The starting design was a 122-residue nanobody set against a mostly helical surface of a DNA topoisomerase (ATP-hydrolyzing) from an unclassified Leucobacter.

Target sequence, possibly a single domain: MASRHRDRQQRIQAELDAALAELQNHPYNRTEIVAAREIIDGLEGEDAKTINDELTAQNLPDLVEVGRVTARYLMSFARLHRRRVKLENRLRRMQAKE

Starting nanobody: QVQLVESGGGLVQAGASLRLSCAASGSTFTSNSLYMGWYRQAPGKQRELVAAITPVLGIANYADSVKGRFTISRDRAKNMVYLQMNSLKPEDTAVYYCNFIYRRNGVEKDSWGQGTQVTVSS

In silico complex, binder last:
């Protein structure tokens, strides 16, 4: 019983580790995309030229490229994030049974 | 901690429209928000992502099954997210959940509402 419970936990942990790695490497989570989003958010209310000038000054993707990555990848990122949360909750419940 | 409350569900005939609302409280549409979205769960099915929108740029994406019929929007001043649902079909019948994904202390977190029922009769 306890040994098989630990084996199942190890398998779910491996799935979680894979999901975390996939999130880390996801295009919506790339360092330059995250940095660009932080600048865009911090310049809320400014016009596009002002925002793009700052992004270019920091050698980051501009609004068009951030928009393209977002439009292409946001849904897959959201689904992957939900999968990660589900796996974490499953592990938490399995550990509580110990 | 962001708390979410959905409203606007109901029973409608096929072809009708509904507008769902999601009120956020606590933390809101800040630089820490990654996206906001609507999921739905039909009886006997897994919860599925319907639409997502980014807080500042307002870039929206949709599941193929709702493209052209549903529109996600947000009102940052009122901390609201909306889902306008037009040309409703019986297969749109589900509990609809609002969802925010945000970053806190370097960690990605999410919040969910309790859901609002949408029922579309033929």
């Amino acid at each position: 019983m306890a040994s098989r419970h630990r084996d199942r936990q190890q398998r779910i942990q491996a799935e979680l580790d894979a999901a975390l790695a996939e999130l880390q490497n996801h295009p919506y989570n790339r360092t330059e995309i995250v940095a660009a989003r932080e600048i865009i958010d911090g310049l809320e209310g400014e016009d596009a030229k002002t925002i793009n000038d700052e992004l270019t000054a920091q050698n980051l993707p501009d609004l068009v490229e951030v928009g393209r990555v977002t439009a292409r990848y946001l849904m897959s990122f959201a689904r992957l994030h939900r999968r990660r949360v589900k796996l974490e909750n499953r592990l938490r419940r399995m550990q509580a049974k110990e | 901690q962001v708390q979410l409350v959905e409203s606007g569900g109901g029973l409608v005939q096929a072809g009708a429209s509904l507008r769902l609302s999601c009120a956020a409280s606590g933390s809101t549409f800040t630089s820490n928000s990654l996206y906001m979205g609507w999921y739905r769960q039909a009886p006997g099915k897994q919860r599925e992502l319907v639409a997502a929108i980014t807080p500042v740029l307002g870039i929206a994406n949709y599941a193929d099954s709702v493209k052209g019929r549903f529109t996600i929007s947000r009102d940052r001043a009122k901390n609201m997210v909306y889902l306008q649902m037009n040309s409703l079909k019986p297969e749109d019948t589900a509990v609809y959940y609002c969802n925010f994904i945000y970053r806190r202390n370097g960690v990605e977190k999410d919040s969910w509402g309790q859901g609002t029922q949408v029922t579309v009769s033929s």

With each chain numbered sequentially, the binder's Y35, A52 and T54 gathered around the target's L74, part of a hydrophobic patch with M75, F77 and A78. CDR3 lay against the target's H81 and R84, framework residues covered its R82, and CDR1 and CDR2 reached its acidic D41. Structures and outcomes here were all computed, not measured, with each effect judged by comparing predicted interfaces.

## Mutant 1: I53W, T54K, E108I

Combining I53W, T54K and E108I ranked far lower than the start. No reliable pose emerged. Possible costs included placing a charge beside the target's L74 and losing the salt bridge to its R84.

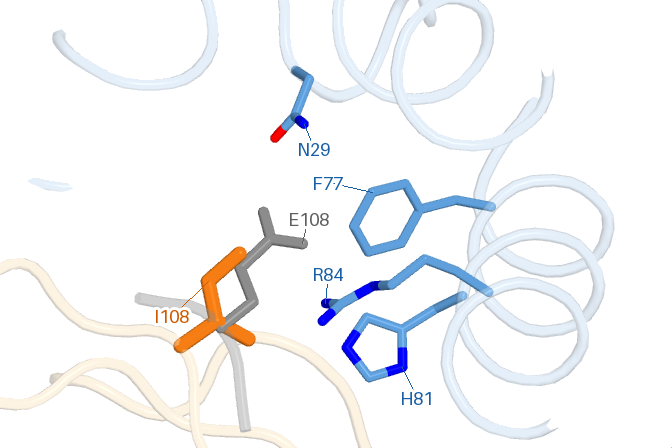
E108I overlaid on the earlier pose, with the old side chain gray, the new one orange, and target residues, including H81 and R84, blue. Only one of the repeated predictions is pictured each time, with dashes for its possible hydrogen bonds; some don't hold up in repeat predictions, and the text doesn't count them.

## Mutant 2: S31G, A52S

S31G with A52S also ranked far lower, leaving the binder's placement uncertain. S31 had touched the target's D41 and A52 its L74, a greasy neighbor that may not welcome a hydroxyl.

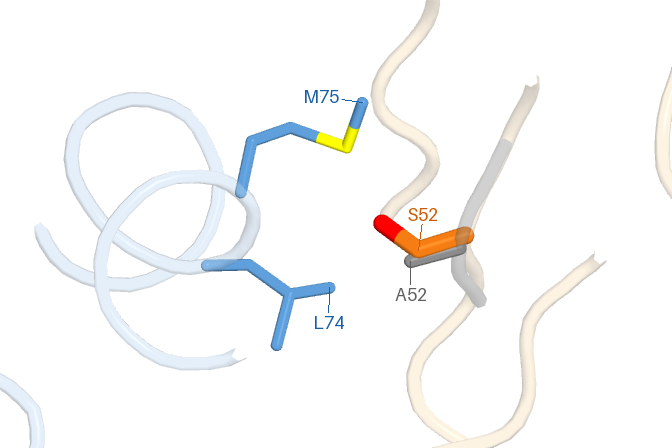
A52S overlaid near target L74 and M75.

## Mutant 3: S31N, S33L, Y35R

S31N, S33L and Y35R sent the ranking far lower, with no dependable structure. Y35 had rested on the target's L74, F77 and A78, probably a poor home for charged arginine.

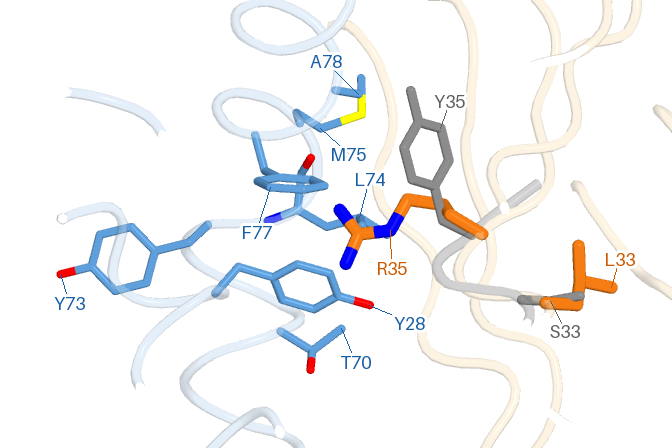
Y35R and S33L overlaid near target Y28, L74 and F77.

## Mutant 4: Y35F, V56R, E108S

The mutant carrying Y35F, V56R and E108S ranked higher and became the current lead. F35 kept a ring against the target's L74 and A78 while shedding a hydroxyl. Where valine had only packed, R56 formed a salt bridge with the target's D41 and hydrogen-bonded to its backbone. S108 traded the salt bridge to target R84 for a backbone hydrogen bond. A better match to both oily and acidic surfaces is plausible, though no mutation was isolated.

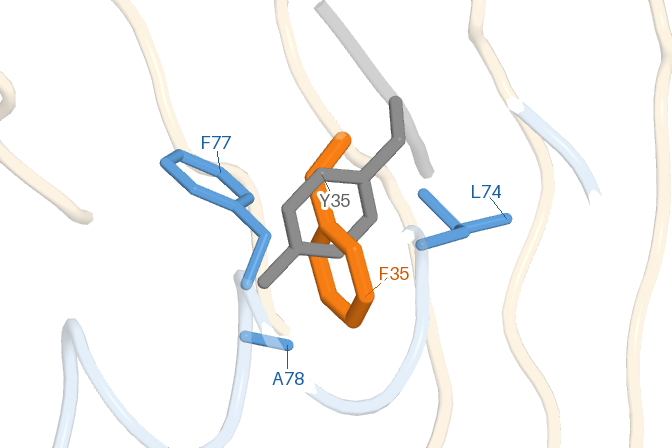
Y35F with target L74, F77 and A78.

## Mutant 5: R56I, I101N, S108E

R56I, I101N and S108E together ranked lower than the current lead. I56 touched the target's I40 and D41 but could not pair charges. N101 gave up packing against target F77 and A78 for a hydrogen bond to H81. E108 restored the salt bridge to target R84, apparently without making up the difference.

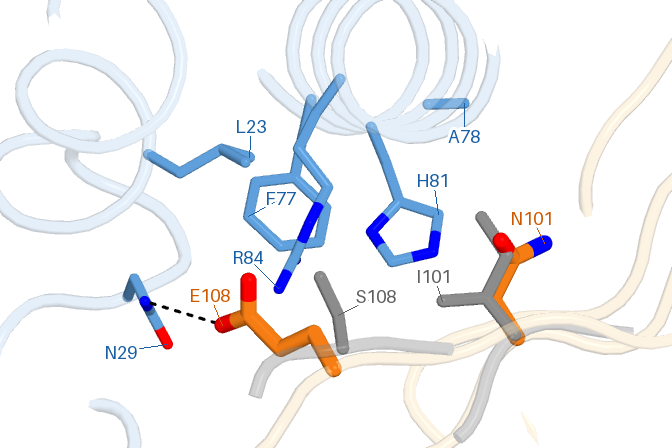
S108E and I101N with target F77, H81 and R84.

## Mutant 6: I101T, D110A

With I101T and D110A, the design ranked far lower and lacked a convincing pose. Both original residues had contacted the target's H81, D110 through a hydrogen bond that alanine's side chain cannot make.

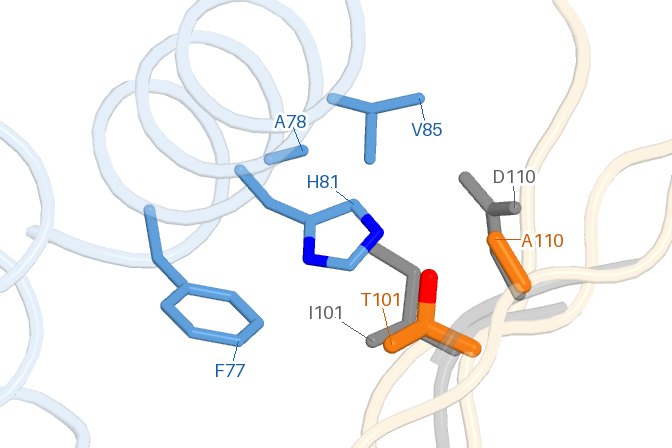
I101T and D110A overlaid near target F77, A78 and H81.

## Mutant 7: S31R, L34H, S108D

A lower rank followed S31R, L34H and S108D. H34 added a hydrogen bond to the target's R37, while R31 only grazed its D41. The losses may have mattered more: D108 dropped the backbone hydrogen bond to target R84, and the binder's I101 came away from target F77 and A78.

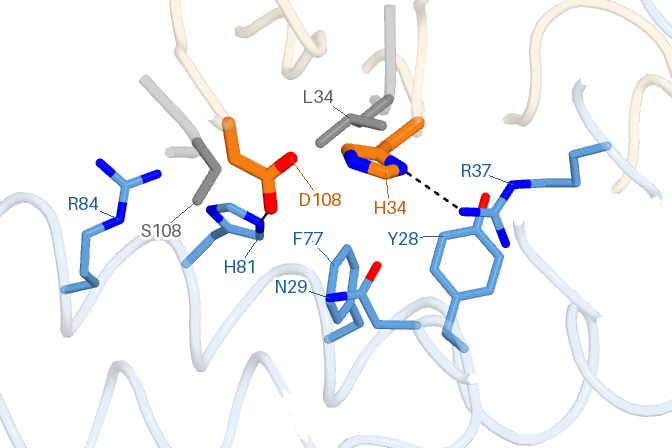
L34H and S108D with target Y28, R37 and R84.

## Mutant 8: T30S, I101N, K109R

T30S, I101N and K109R ranked higher, and all three were carried forward. N101 again exchanged hydrophobic packing for a hydrogen bond to the target's H81, while S30 and R109 made little or no contact. Elsewhere, binder Q46 regained a hydrogen bond to target K86, and binder R47 left target R82, possibly easing repulsion. I101N had also appeared in the lower-ranking mutant 5, so its own contribution remained unclear.

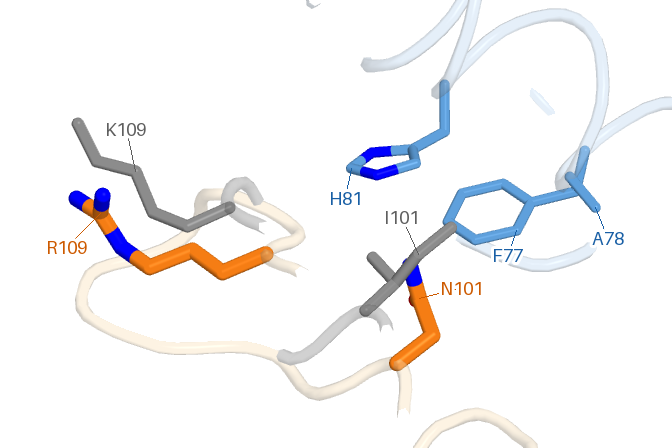
I101N and K109R with target F77, A78 and H81.

## Mutant 9: S31R, P55I

Adding S31R and P55I moved the design higher, making this the current lead. Neither position held a consistent contact with the target before or after, so the contacts did not explain the gain.

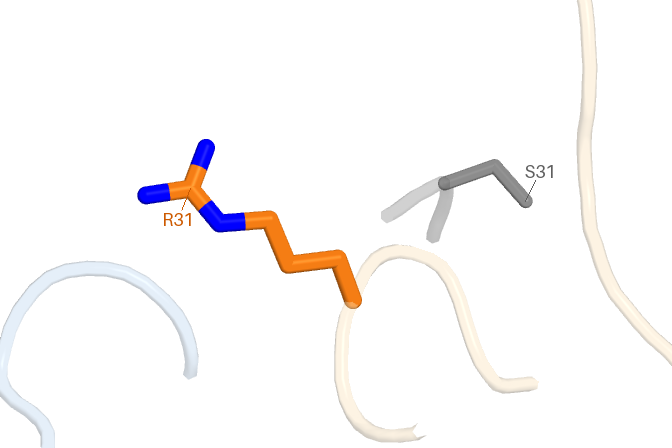
S31R, with the old binder overlaid on the new pose and no target residue close enough to draw.

## Mutant 10: S30E, R109H

The pair S30E and R109H ranked far lower and could not be placed reliably. The old residues had merely brushed the target's D41 and H81, respectively. Repulsion between E30 and that aspartate is one guess.

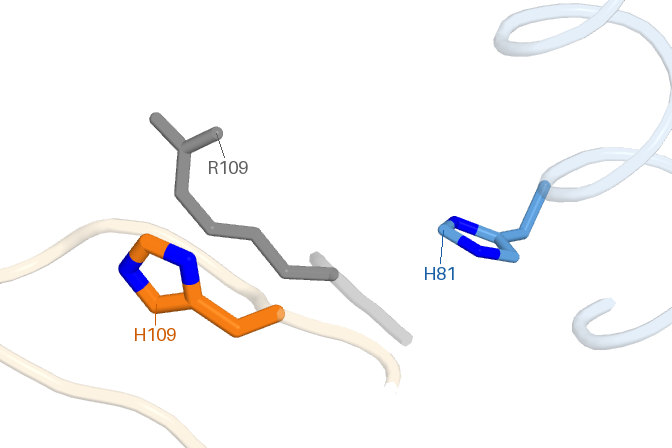
R109H overlaid near target H81.

## Mutant 11: L34Q, I59N, N61F

L34Q, I59N and N61F ranked far lower, without a trustworthy pose. Polar amides replaced L34, which had leaned on the target's Y28 and F77, and I59, which had covered its G67, T70 and A71. Phenylalanine also lacked the amide that N61 had used to hydrogen-bond to the backbone of target A71.

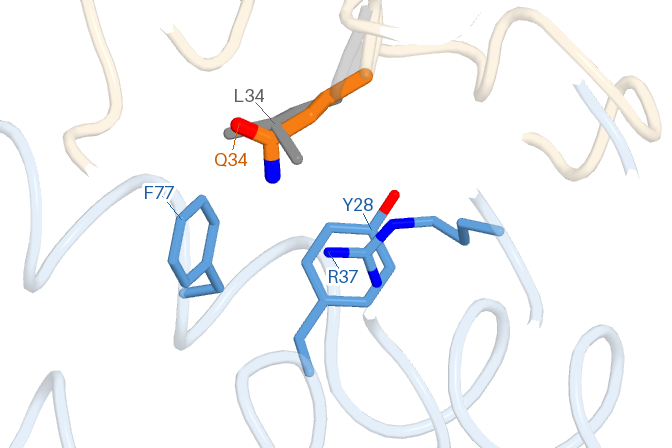
L34Q overlaid near target Y28, R37 and F77.

## Mutant 12: A52L, N61Y

The ranking came out far lower for A52L with N61Y, and the pose was unresolved. Both mutations enlarged residues already touching the target's L74 or M75, which suggests crowding.

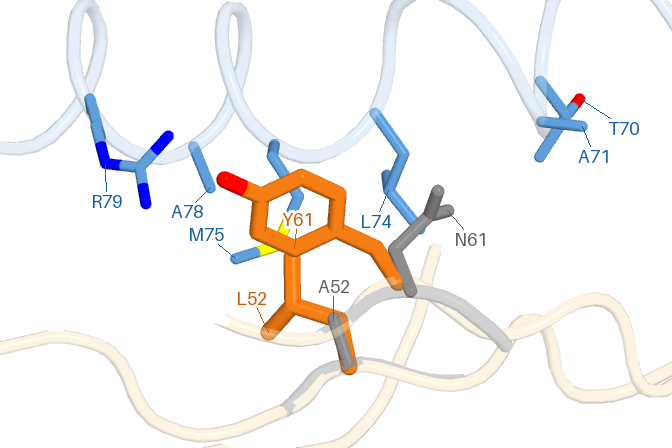
N61Y and A52L overlaid near target A71, L74 and M75.

## Mutant 13: R56E, N61Q, D110L

R56E, N61Q and D110L ranked far lower, with no clear placement. In the current lead, R56 paired with the target's E44 and D110 with its R82. The mutations removed both charge matches and lengthened the amide that had reached target A71.

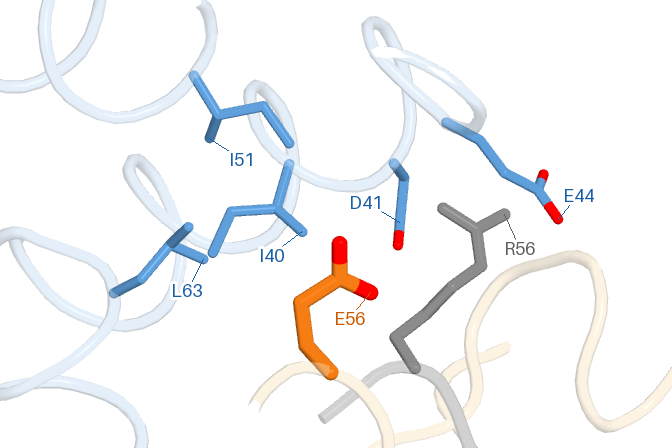
R56E with target I40, D41 and E44.

## Mutant 14: F35W, N61L, R103I

Together, F35W, N61L and R103I landed far lower and gave no credible pose. Tryptophan may have been too bulky for the hydrophobic patch, while L61 and I103 could not supply side-chain hydrogen bonds to the target's A71 and N29.

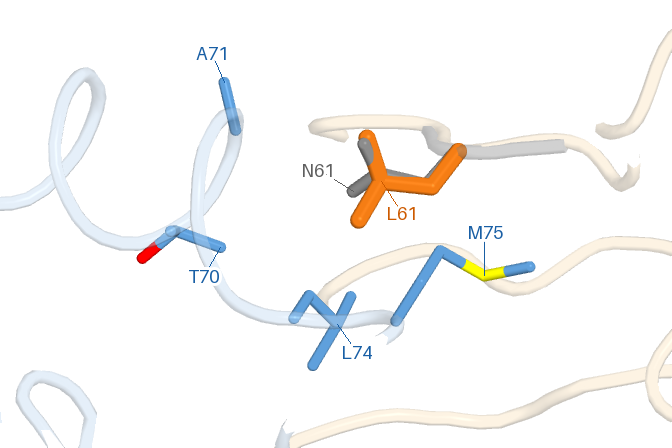
N61L overlaid near target A71 and M75.

## Mutant 15: N32E, R103K

N32E plus R103K ranked lower. E32 gained a backbone hydrogen bond to the target's D41 but brought negative charge close to its E38. K103 lost arginine's hold on target N29 and V34, and binder L34 detached from target Y28 and F77. Either the repulsion or these losses could have been responsible.

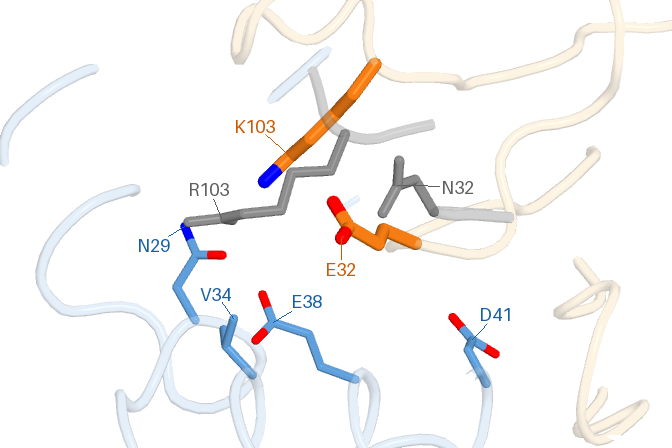
N32E and R103K with target N29, V34, E38 and D41.

## Mutant 16: F35M, A52S

F35M and A52S left the design ranking far lower, its pose in doubt. A flexible chain replaced the flat ring on the target's L74, F77 and A78. A52S had now featured in two steep drops, though never alone.

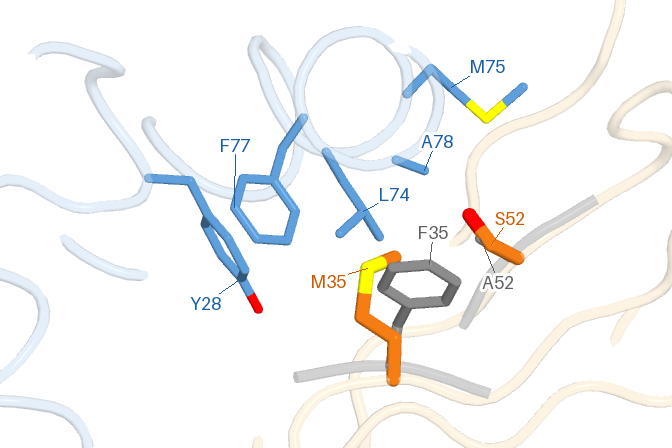
F35M and A52S overlaid near target L74, F77 and A78.

## Mutant 17: A52G, L57D, S108T

A52G, L57D and S108T ranked far lower, and no firm pose was found. Glycine removed the methyl group touching target L74, and aspartate added charge near target L63 and V66. Threonine's branch may also have disturbed S108's hydrogen bonds to target H81 and R84.

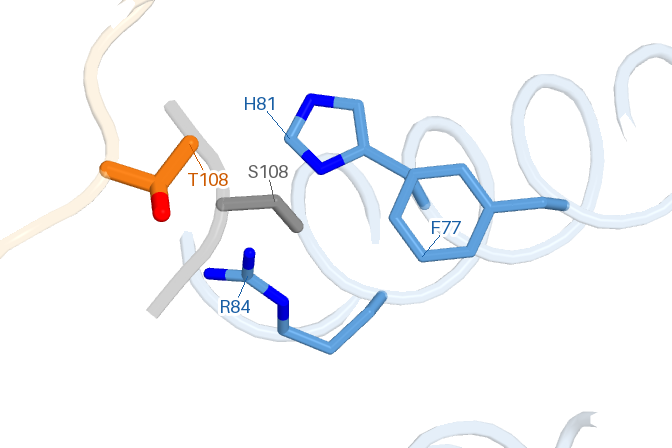
S108T overlaid near target H81 and R84.

## Mutant 18: F35R, N61I

F35R with N61I ranked far lower. The binder adopted a different pose, with R35 hydrogen-bonding to the target's Q58 and I61 lying against its A35, E38 and I39. Both positions had left the hydrophobic patch, suggesting that the old residues helped anchor the binder there.

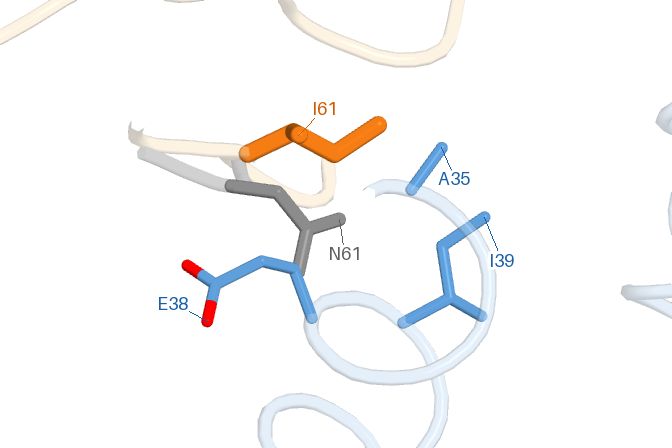
N61I with target A35, E38 and I39, the old binder overlaid on the new pose.

## The final design

Mutant 9 was the best overall and ranked far higher than the start, with a confidently predicted interface. It carried T30S, S31R, Y35F, P55I, V56R, I101N, E108S and K109R.

Final sequence: QVQLVESGGGLVQAGASLRLSCAASGSTFSRNSLFMGWYRQAPGKQRELVAAITIRLGIANYADSVKGRFTISRDRAKNMVYLQMNSLKPEDTAVYYCNFNYRRNGVSRDSWGQGTQVTVSS

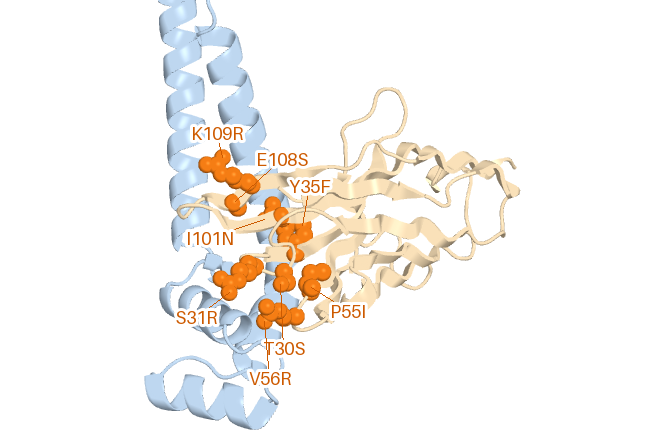
The final complex, with the target pale blue, the binder pale orange, and side chains that differ from the start as orange spheres.

## What this target wants

The predictions favor a snug hydrophobic center: phenylalanine at binder position 35 and alanine at 52 against the target's L74, flanked by L34 on its Y28 and F77, and I59 on its G67, T70 and A71. Alongside, they favor asparagine at 61, bonded to the target's backbone. Every mutant that replaced A52 or N61 ranked far lower, although each carried other mutations too.

Around that center, the favored residues are polar and complementary. Binder R56 and R76 paired with the target's E44, and binder R103 reached its N29. The binder's N101, S108 and D110 all hydrogen-bonded to target H81, with D110 also pairing with target R82, against which the framework's Y39 and W112 packed.

As far as combined mutations can show, the predictions argue against charge or extra bulk in the hydrophobic center, acidic residues facing the target's E38, D41 and E44, and nonpolar replacements for the binder's N61 or D110.